Questions at an Interface: Single Substitutions in a Small Binder

The target is a STAS-like domain-containing protein from Bacteria: MKIVVSEILKSPIAAFHNEGLEVFSALEQAFKSHQLMEISFEGINRCSTQFLNASIGKMYLLFDPKQIDNLLKINFASLPHLAEKIEEVKENAINSKEYDSLIENAIA
The starting design is a binder of 80 residues: SRNKAILNAVFKVLGEAGLATAEMAEIAVRVDEEDEVTEETLNDLINAISKRLEEVKDPEKKEILKKAREIVREILKSVQ

Backbone model:
């Protein structure tokens, strides 16, 4: 399944949280169906961390990172620094989840 | 920063209300990219909100835009 961000948004700029949630909804549907999926940034000129947190970041916050990595491929297109932005978003989501788990175990 | 967190909340509310424009999207990315939000970026956002206010008829949506603009104006005062 191919998810083209610019086609979902009908815009060359991926900036807003609610737009991130629209993309997240498509990713979540494919993930829960155990489908191989590609998210593509073709046609996107600018992309914010707020958008990425609400879309890709939310996947890593809610689901098993290893299962996501097995199913999700990212086409960065020609956007400079997008791969770095996405990796930071992914790491922040994973670390936030791990920190919460460690706190819960320490209190229990 | 605190100002960026506040502006990101403004962008989230405007997006949720269906009030965001392509001009605001560009400004939102500029806020994301700047270490500290500049007076130029804040003025551009105030102007983009003012333009949107001229288009909107719905009183509830007008009120959201007015409140958003006032918040951005307060940030602008804080950096002057």
């Amino acid at each position: 399944m191919k998810i083209v961000v610019s086609e979902i948004l009908k815009s060359p700029i991926a900036a807003f949280h609610n737009e991130g949630l629209e993309v997240f909804s498509a990713l979540e549907q494919a993930f829960k169906s155990h489908q191989l999926m590609e998210i593509s940034f073709e046609g996107i000129n600018r992309c914010s961390t707020q958008f990425l947190n609400a879309s890709i970041g939310k996947m890593y916050l809610l689901f098993d990172p290893k299962q996501i990595d097995n199913l999700l491929k990212i086409n960065f297109a020609s956007l400079p620094h997008l791969a770095e932005k996405i990796e930071e978003v992914k790491e922040n989501a994973i670390n936030s989840k791990e920190y919460d788990s460690l706190i819960e175990n320490a209190i229990a | 920063s605190r100002n960026k967190a506040i502006l990101n909340a403004v962008f989230k509310v405007l997006g949720e209300a269906g009030l965001a424009t392509a001009e605001m999207a560009e400004i939102a990315v500029r806020v994301d990219e700047e270490d500290e939000v500049t007076e130029e970026t804040l003025n551009d956002l105030i102007n983009a909100i003012s333009k949107r206010l001229e288009e909107v008829k719905d009183p509830e949506k007008k009120e959201i835009l007015k409140k958003a603009r006032e918040i951005v104006r307060e940030i602008l005062k804080s950096v002057q």
The structures here are computed models, and every effect on binding comes from a computed interface score, not from an experiment.

Problem: Begin with Val29 in the binder's second helix, where it packs against the target's Arg46. The first trial is Val29Leu, one greasy side chain for a slightly larger one. Would it help or hurt the predicted interaction with the target?

Solution: Hurt, and by a large margin in the prediction. The starting design remains the incumbent. The variant gives no reliable model of the bound complex, so its new contacts cannot be read. Leucine is as nonpolar as valine, so lost greasiness is not the explanation; the different size or shape may be.

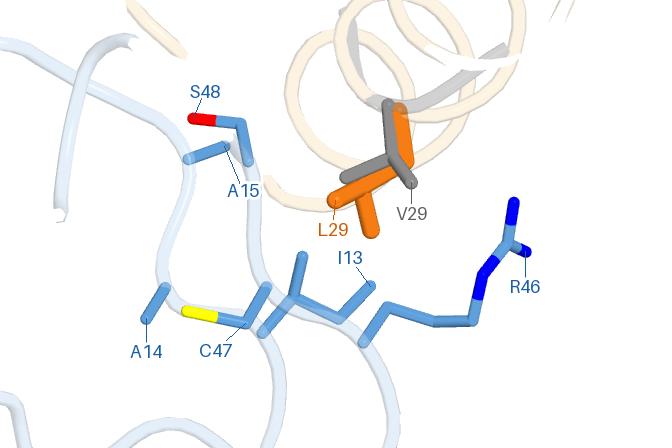
Val29Leu laid onto the earlier design's pose, old side chain gray, new one orange, and target residues, including Ile13, Arg46 and Ser48, in blue. Only one of the repeated predictions is pictured each time, with dashes for its possible hydrogen bonds; the text counts only contacts that most of the models share.

Problem: Now move to the fourth helix, where Ile71 has no steady contact with the target. The substitution is Ile71Thr, which trades a nonpolar side chain for a smaller one with a hydroxyl. Does this variant outperform the incumbent at predicted binding?

Solution: Yes, it is predicted to outperform, and Ile71Thr is carried forward into the new incumbent. Thr71 makes no steady target contact either, so the interface contacts do not explain the gain. An indirect effect through the binder itself is possible, but nothing here shows it.

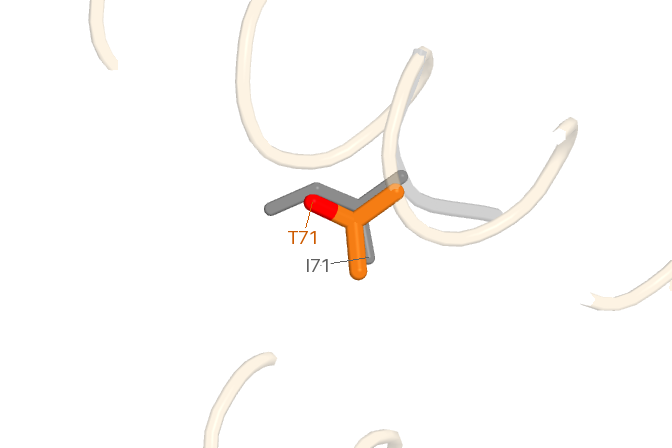
Ile71Thr in the fourth helix, with no target residue close enough to be drawn.

Problem: Ala25, in the second helix, is a small side chain resting against the target's Ile13 and Phe16. Consider Ala25Arg, which puts a long, positively charged side chain in that place. Should we prioritize it when choosing which binders to make?

Solution: No, deprioritize it; predicted binding falls sharply, and the incumbent stands. Arg25 still touches Ile13 and Phe16 and even gains a salt bridge with the target's Glu19. Elsewhere, though, the binder's Lys12 loses its contact with His17, and Asn8 exchanges a backbone hydrogen bond to Gln50 for a side-chain one. The likely reason is bulk: a large charged group where a small nonpolar one had fitted seems to disturb its neighbours.

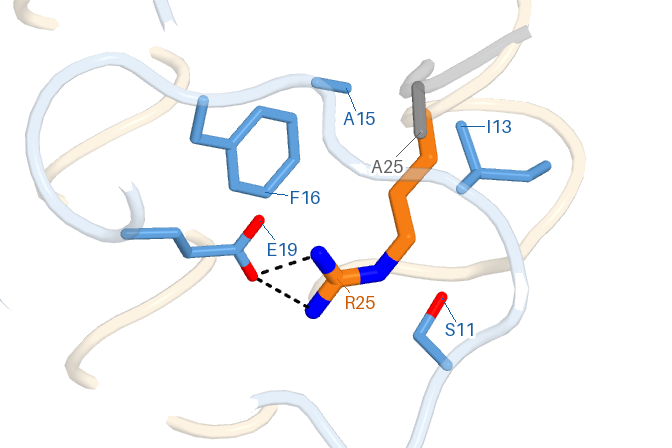
Ala25Arg beside the target's Ile13, Phe16 and Glu19.

Problem: Near the end of the first helix, Gly15 comes only marginally close to the target's Asn18. The trial is Gly15Ser, which adds a small polar side chain. Assume it were introduced. Is binding to the target predicted to drop?

Solution: Yes, it is predicted to drop, and by a lot. The incumbent is unchanged. This is instructive, because Ser15 appears to gain: it packs against Phe16 and hydrogen-bonds to Asn18. Meanwhile Asn8 loses its backbone hydrogen bond to Gln50. Perhaps there is little room for any side chain at position 15, but a count of contacts alone would have misled us.

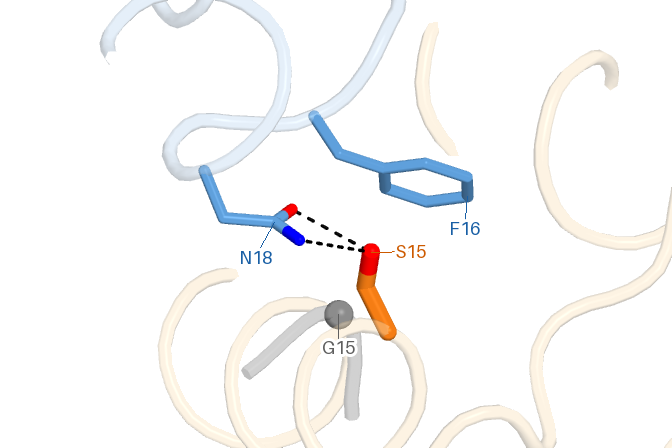
Gly15Ser next to the target's Phe16 and Asn18.

Problem: Lys12, in the first helix, lies against the target's His17. Take Lys12Gln, which keeps a polar side chain but removes the positive charge. Could someone say whether this is a favourable change for binding the target?

Solution: Unfavourable, according to the prediction, and strongly so. The incumbent keeps its lysine. Gln12 still packs against His17, and the binder's Asn8 now packs against Gln50, so contact as such is not what went missing. The loss of charge, of length, or of both may be responsible; this trial cannot separate them.

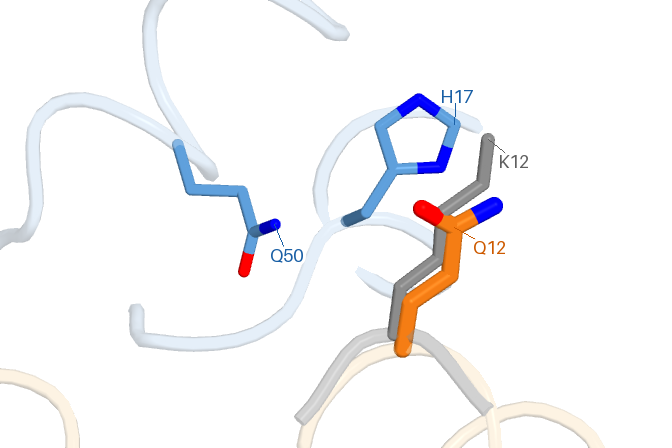
Lys12Gln near the target's His17 and Gln50.

Problem: Asp32, in the second helix, is busy. It packs against the target's Ser48 and Thr49, hydrogen-bonds to Thr49 through both that residue's backbone and its side chain, and forms a salt bridge with Lys85. The substitution is Asp32Ser, small and polar but uncharged. Would it help or hurt the modelled interaction?

Solution: Hurt, with a large predicted loss, so Asp32 stays in the incumbent. Ser32 still packs against Ser48 and Thr49, but the hydrogen bonds and the salt bridge are gone. Val29 picks up contacts with Cys47 and Ser48, which do not make up for it. The probable reason is that serine has no negative charge to offer Lys85.

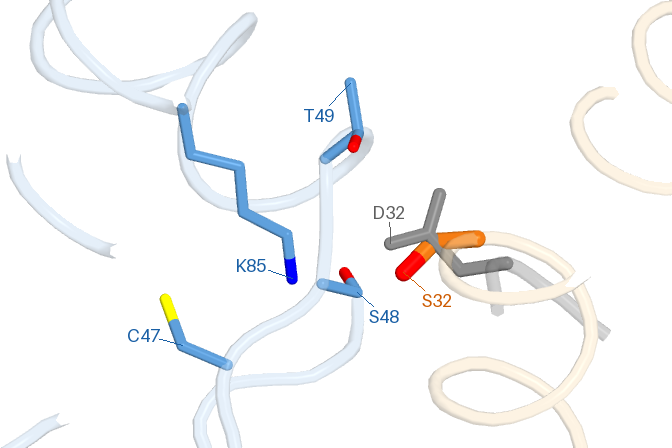
Asp32Ser facing the target's Ser48, Thr49 and Lys85.

Problem: Return to Lys12, still packed against His17 in the incumbent. This time the trial is Lys12Gly, which removes the side chain altogether. Does the variant outperform the incumbent at predicted binding?

Solution: No, it is predicted to underperform badly, and the incumbent is retained. No trustworthy bound arrangement emerges, so there are no new contacts to describe. Glycine can supply neither the charge nor the reach of lysine, which plausibly accounts for the loss.

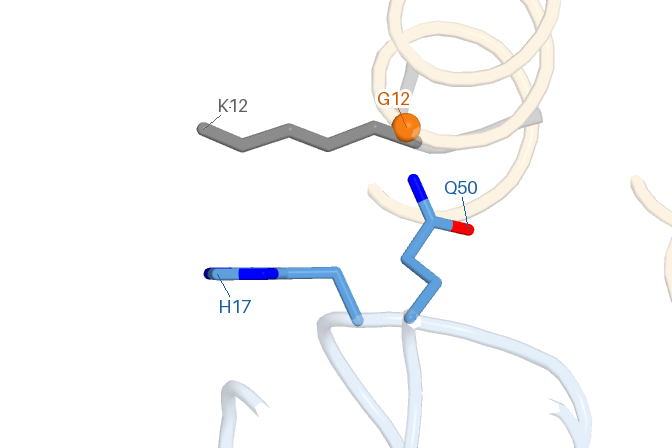
Lys12Gly near the target's His17 and Gln50.

Problem: In the third helix, Thr41 has no steady contact with the target. Thr41Val replaces its hydroxyl with a methyl group, leaving the size almost the same. Should we prioritize this substitution when choosing which binders to make?

Solution: Yes, prioritize it; predicted binding rises, and Thr41Val joins Ile71Thr in the new incumbent. Val41 does not steadily touch the target either, so the contacts leave this improvement unexplained.

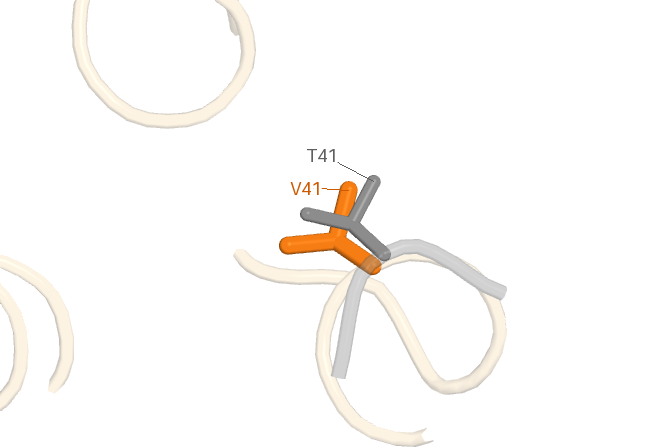
Thr41Val in the third helix, with no target residue close enough to be drawn.

Problem: Ala28 sits in the second helix, only grazing the target's Ala15 and Phe16. Ala28His brings in a larger, aromatic side chain that can also hydrogen-bond. Assume it were introduced. Is binding predicted to drop?

Solution: No, it is predicted to rise, and Ala28His is carried forward with the two earlier changes. His28 packs against Ala15, Phe16 and Gln50, and its side chain hydrogen-bonds to the backbone of Ala15 and to Gln50. A likely reason is that the aromatic, polar ring can use both the greasy and the polar features of this patch, where alanine offered little.

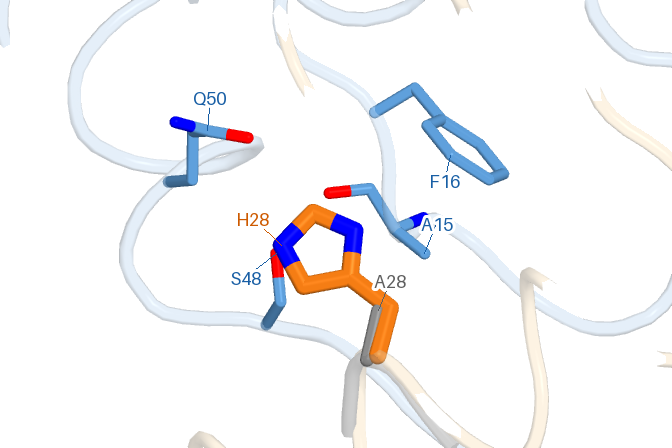
Ala28His among the target's Ala15, Phe16 and Gln50.

Problem: Val31 is also in the second helix, yet it has no steady contact with the target. The trial is Val31Thr, similar in size but more polar. Is this a favourable change for binding?

Solution: Neutral; the prediction finds it neither favourable nor harmful, and the incumbent keeps its valine. Thr31 makes no steady target contact either, which fits the lack of effect.

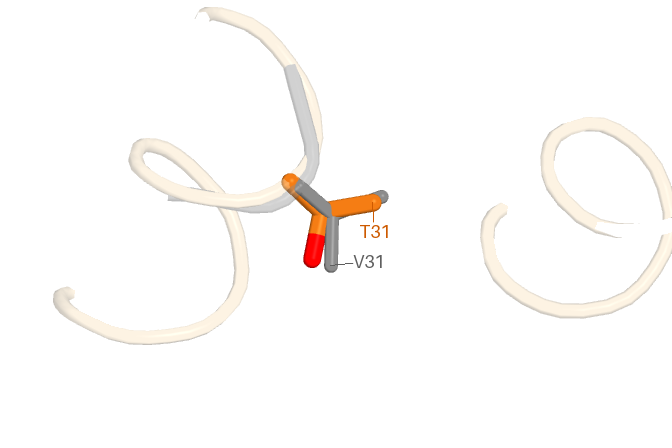
Val31Thr in the second helix, with no target residue close enough to be drawn.

Problem: Glu26, in the second helix, does two things: it packs against the target's Ile13 and forms a salt bridge with Arg46. Glu26Leu is a nonpolar replacement of broadly similar size. Would it help or hurt the predicted interaction?

Solution: Hurt, severely, in the prediction. The incumbent stands. Leu26 keeps the contact with Ile13 but loses the salt bridge. The inference is that negative charge opposite Arg46 matters more here than greasy contact with Ile13.

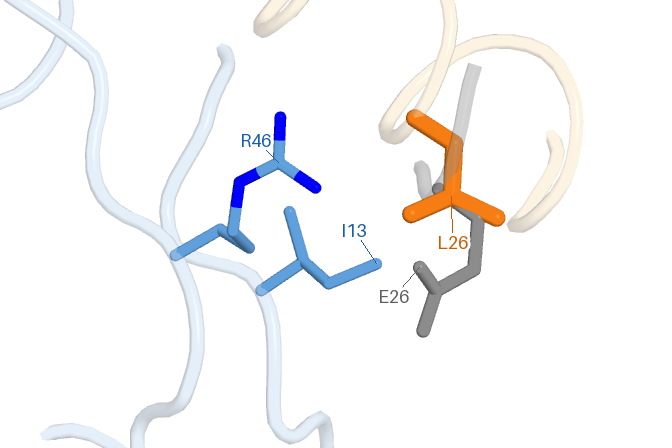
Glu26Leu between the target's Ile13 and Arg46.

Problem: Near the end of the fourth helix, Ser78 has no steady target contact. Ser78Ala removes its hydroxyl. Does the variant outperform the incumbent at predicted binding?

Solution: No, the two are predicted to perform alike, and the serine stays. Ala78 has no steady contact with the target either, so a flat result is unsurprising.

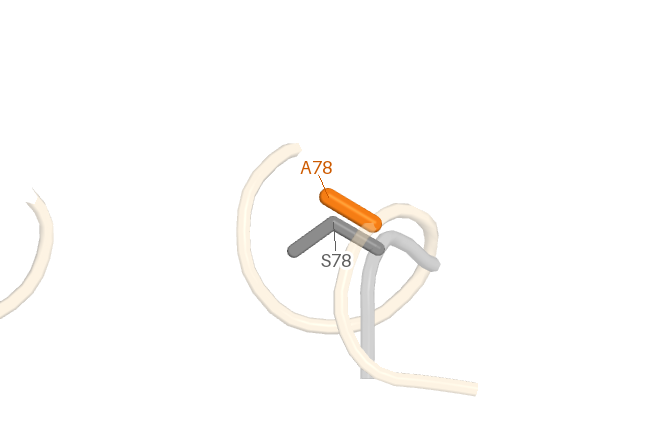
Ser78Ala in the fourth helix, with no target residue close enough to be drawn.

Problem: Its neighbour Lys77 likewise has no steady contact with the target. Lys77Arg exchanges one positive charge for another. Should we prioritize it when choosing which binders to make?

Solution: There is no particular reason to; predicted binding is essentially unchanged, and the incumbent keeps Lys77. The charge is preserved, and Arg77 makes no steady target contact.

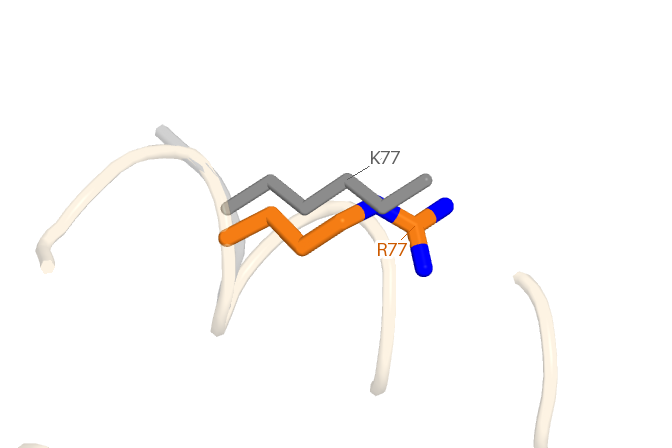
Lys77Arg in the fourth helix, with no target residue close enough to be drawn.

Problem: Lys12 comes up once more, packed against the target's His17. With Lys12Arg the positive charge is kept and the side chain grows bulkier. Is binding predicted to drop?

Solution: Yes, predicted to drop, and heavily; Lys12 remains in the incumbent. Arg12 still packs against His17. So neither positive charge nor contact with His17 is enough by itself. Alongside the glutamine and glycine results, this suggests that lysine's particular size and charge suit the spot together.

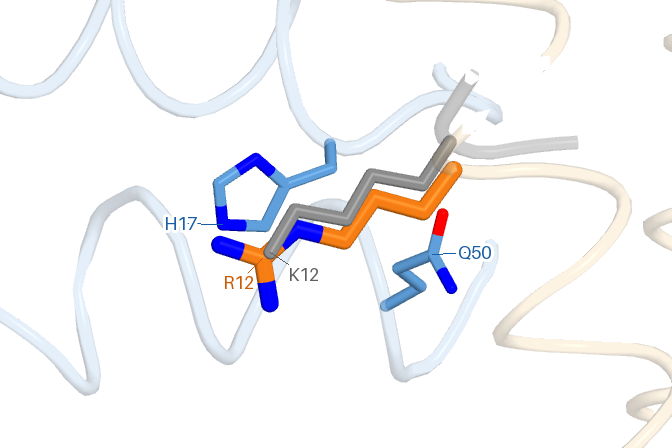
Lys12Arg near the target's His17 and Gln50.

Problem: Back to Val29, which in the incumbent packs against both Arg46 and Ser48 of the target. Val29Ala trims the side chain. Would you call that favourable for binding?

Solution: Neutral, on the prediction: about level, so the incumbent keeps valine. Ala29 still packs against Arg46 but no longer against Ser48. That second contact seems to contribute little.

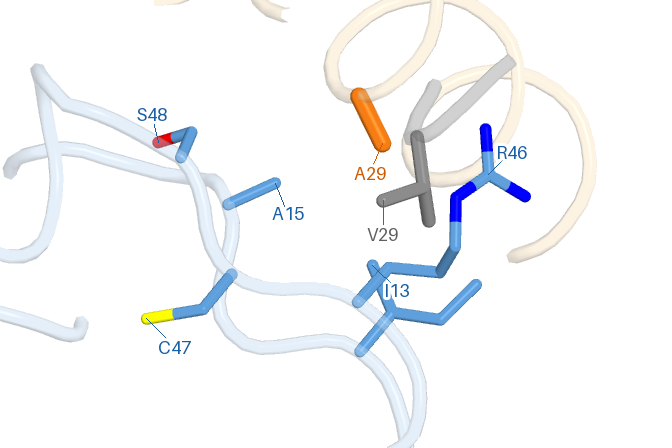
Val29Ala near the target's Arg46 and Ser48.

Problem: Glu54, in the third helix, has no steady target contact. Glu54Lys reverses its charge from negative to positive. Would that help or hurt the interaction?

Solution: Neither, really; predicted binding stays about the same, and the incumbent is unchanged. Lys54 makes no steady contact with the target, and at this position even a reversed charge appears to matter little.

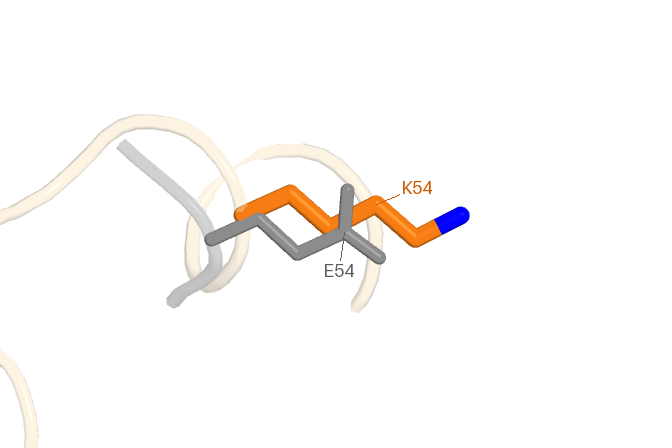
Glu54Lys in the third helix, with no target residue close enough to be drawn.

Problem: Val29 again, packed against Arg46 and Ser48. Val29Ile enlarges the side chain while keeping it nonpolar. Does this variant outperform the incumbent at predicted binding?

Solution: No, they are predicted to perform about alike, and valine is kept. Ile29 touches Ile13, Arg46, Cys47 and Ser48, yet the added contacts bring no clear gain. Leucine, the same size as isoleucine, was predicted to be far worse, so size alone cannot be the rule. Shape may matter, though leucine was tried in the starting design rather than this one.

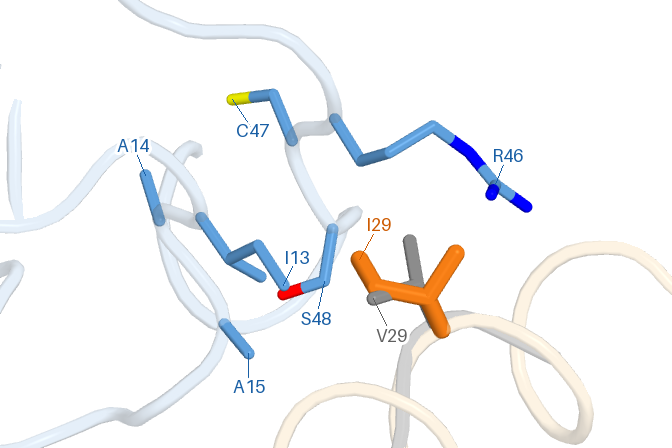
Val29Ile near the target's Ile13, Arg46, Cys47 and Ser48.

Problem: Finally in this line of questions, Asp32, with its packing against Ser48 and Thr49, its hydrogen bonds to Thr49 and its salt bridge with Lys85. Asp32Leu makes the side chain larger and nonpolar. Should we prioritize it?

Solution: No, deprioritize it; predicted binding falls steeply, and the incumbent keeps Asp32. No dependable model of the complex results, so new contacts cannot be named. Leucine's side chain can form neither the hydrogen bonds nor the salt bridge, which probably explains the loss, as it may for serine.

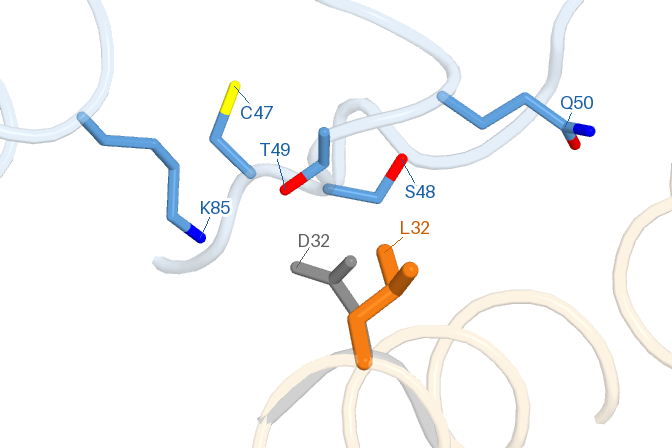
Asp32Leu laid onto the earlier design's pose, with the target's Ser48, Thr49 and Lys85 among the residues drawn.

The overall best is therefore the incumbent carrying Ile71Thr, Thr41Val and Ala28His, predicted to bind far better than the starting design: SRNKAILNAVFKVLGEAGLATAEMAEIHVRVDEEDEVTEEVLNDLINAISKRLEEVKDPEKKEILKKARETVREILKSVQ

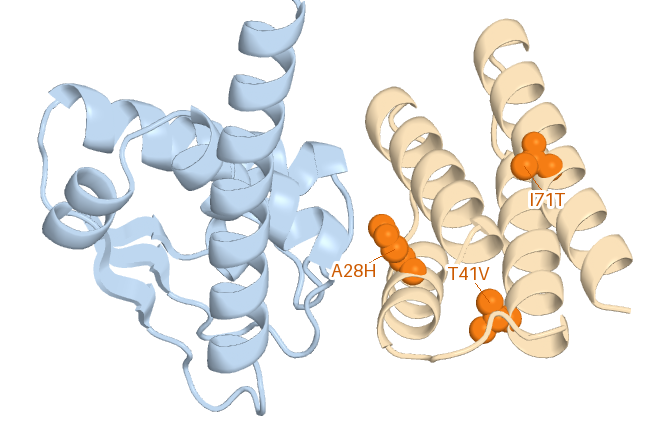
The whole final complex, target pale blue and binder pale orange, with the side chains that differ from the start shown as orange spheres.

What does this target want from a binder? The predictions favor a first and second helix that carry the interface. At position 12 they favor lysine beside His17; glutamine, glycine and arginine all fall far behind. At position 32 they favor aspartate, facing Thr49 and Lys85, and at position 26 glutamate, facing Arg46; the uncharged replacements tried there lose badly. Position 25 appears to want a small side chain near Ile13 and Phe16, and position 15 to want glycine, though each rests on one substitution. At position 28, histidine is favored over alanine, reaching Ala15, Phe16 and Gln50. Position 29 tolerates valine, alanine or isoleucine, while leucine is best avoided. Phe11, Ala20 and Glu33 also touch the target, but no trial tests them. Away from the interface, Thr71 and Val41 are favored for reasons the contacts do not reveal, and the changes tried at 31, 54, 77 and 78 make little difference. The broad lesson is to keep the matched charges, to avoid bulk where the fit is close, and not to assume that more contacts mean better predicted binding.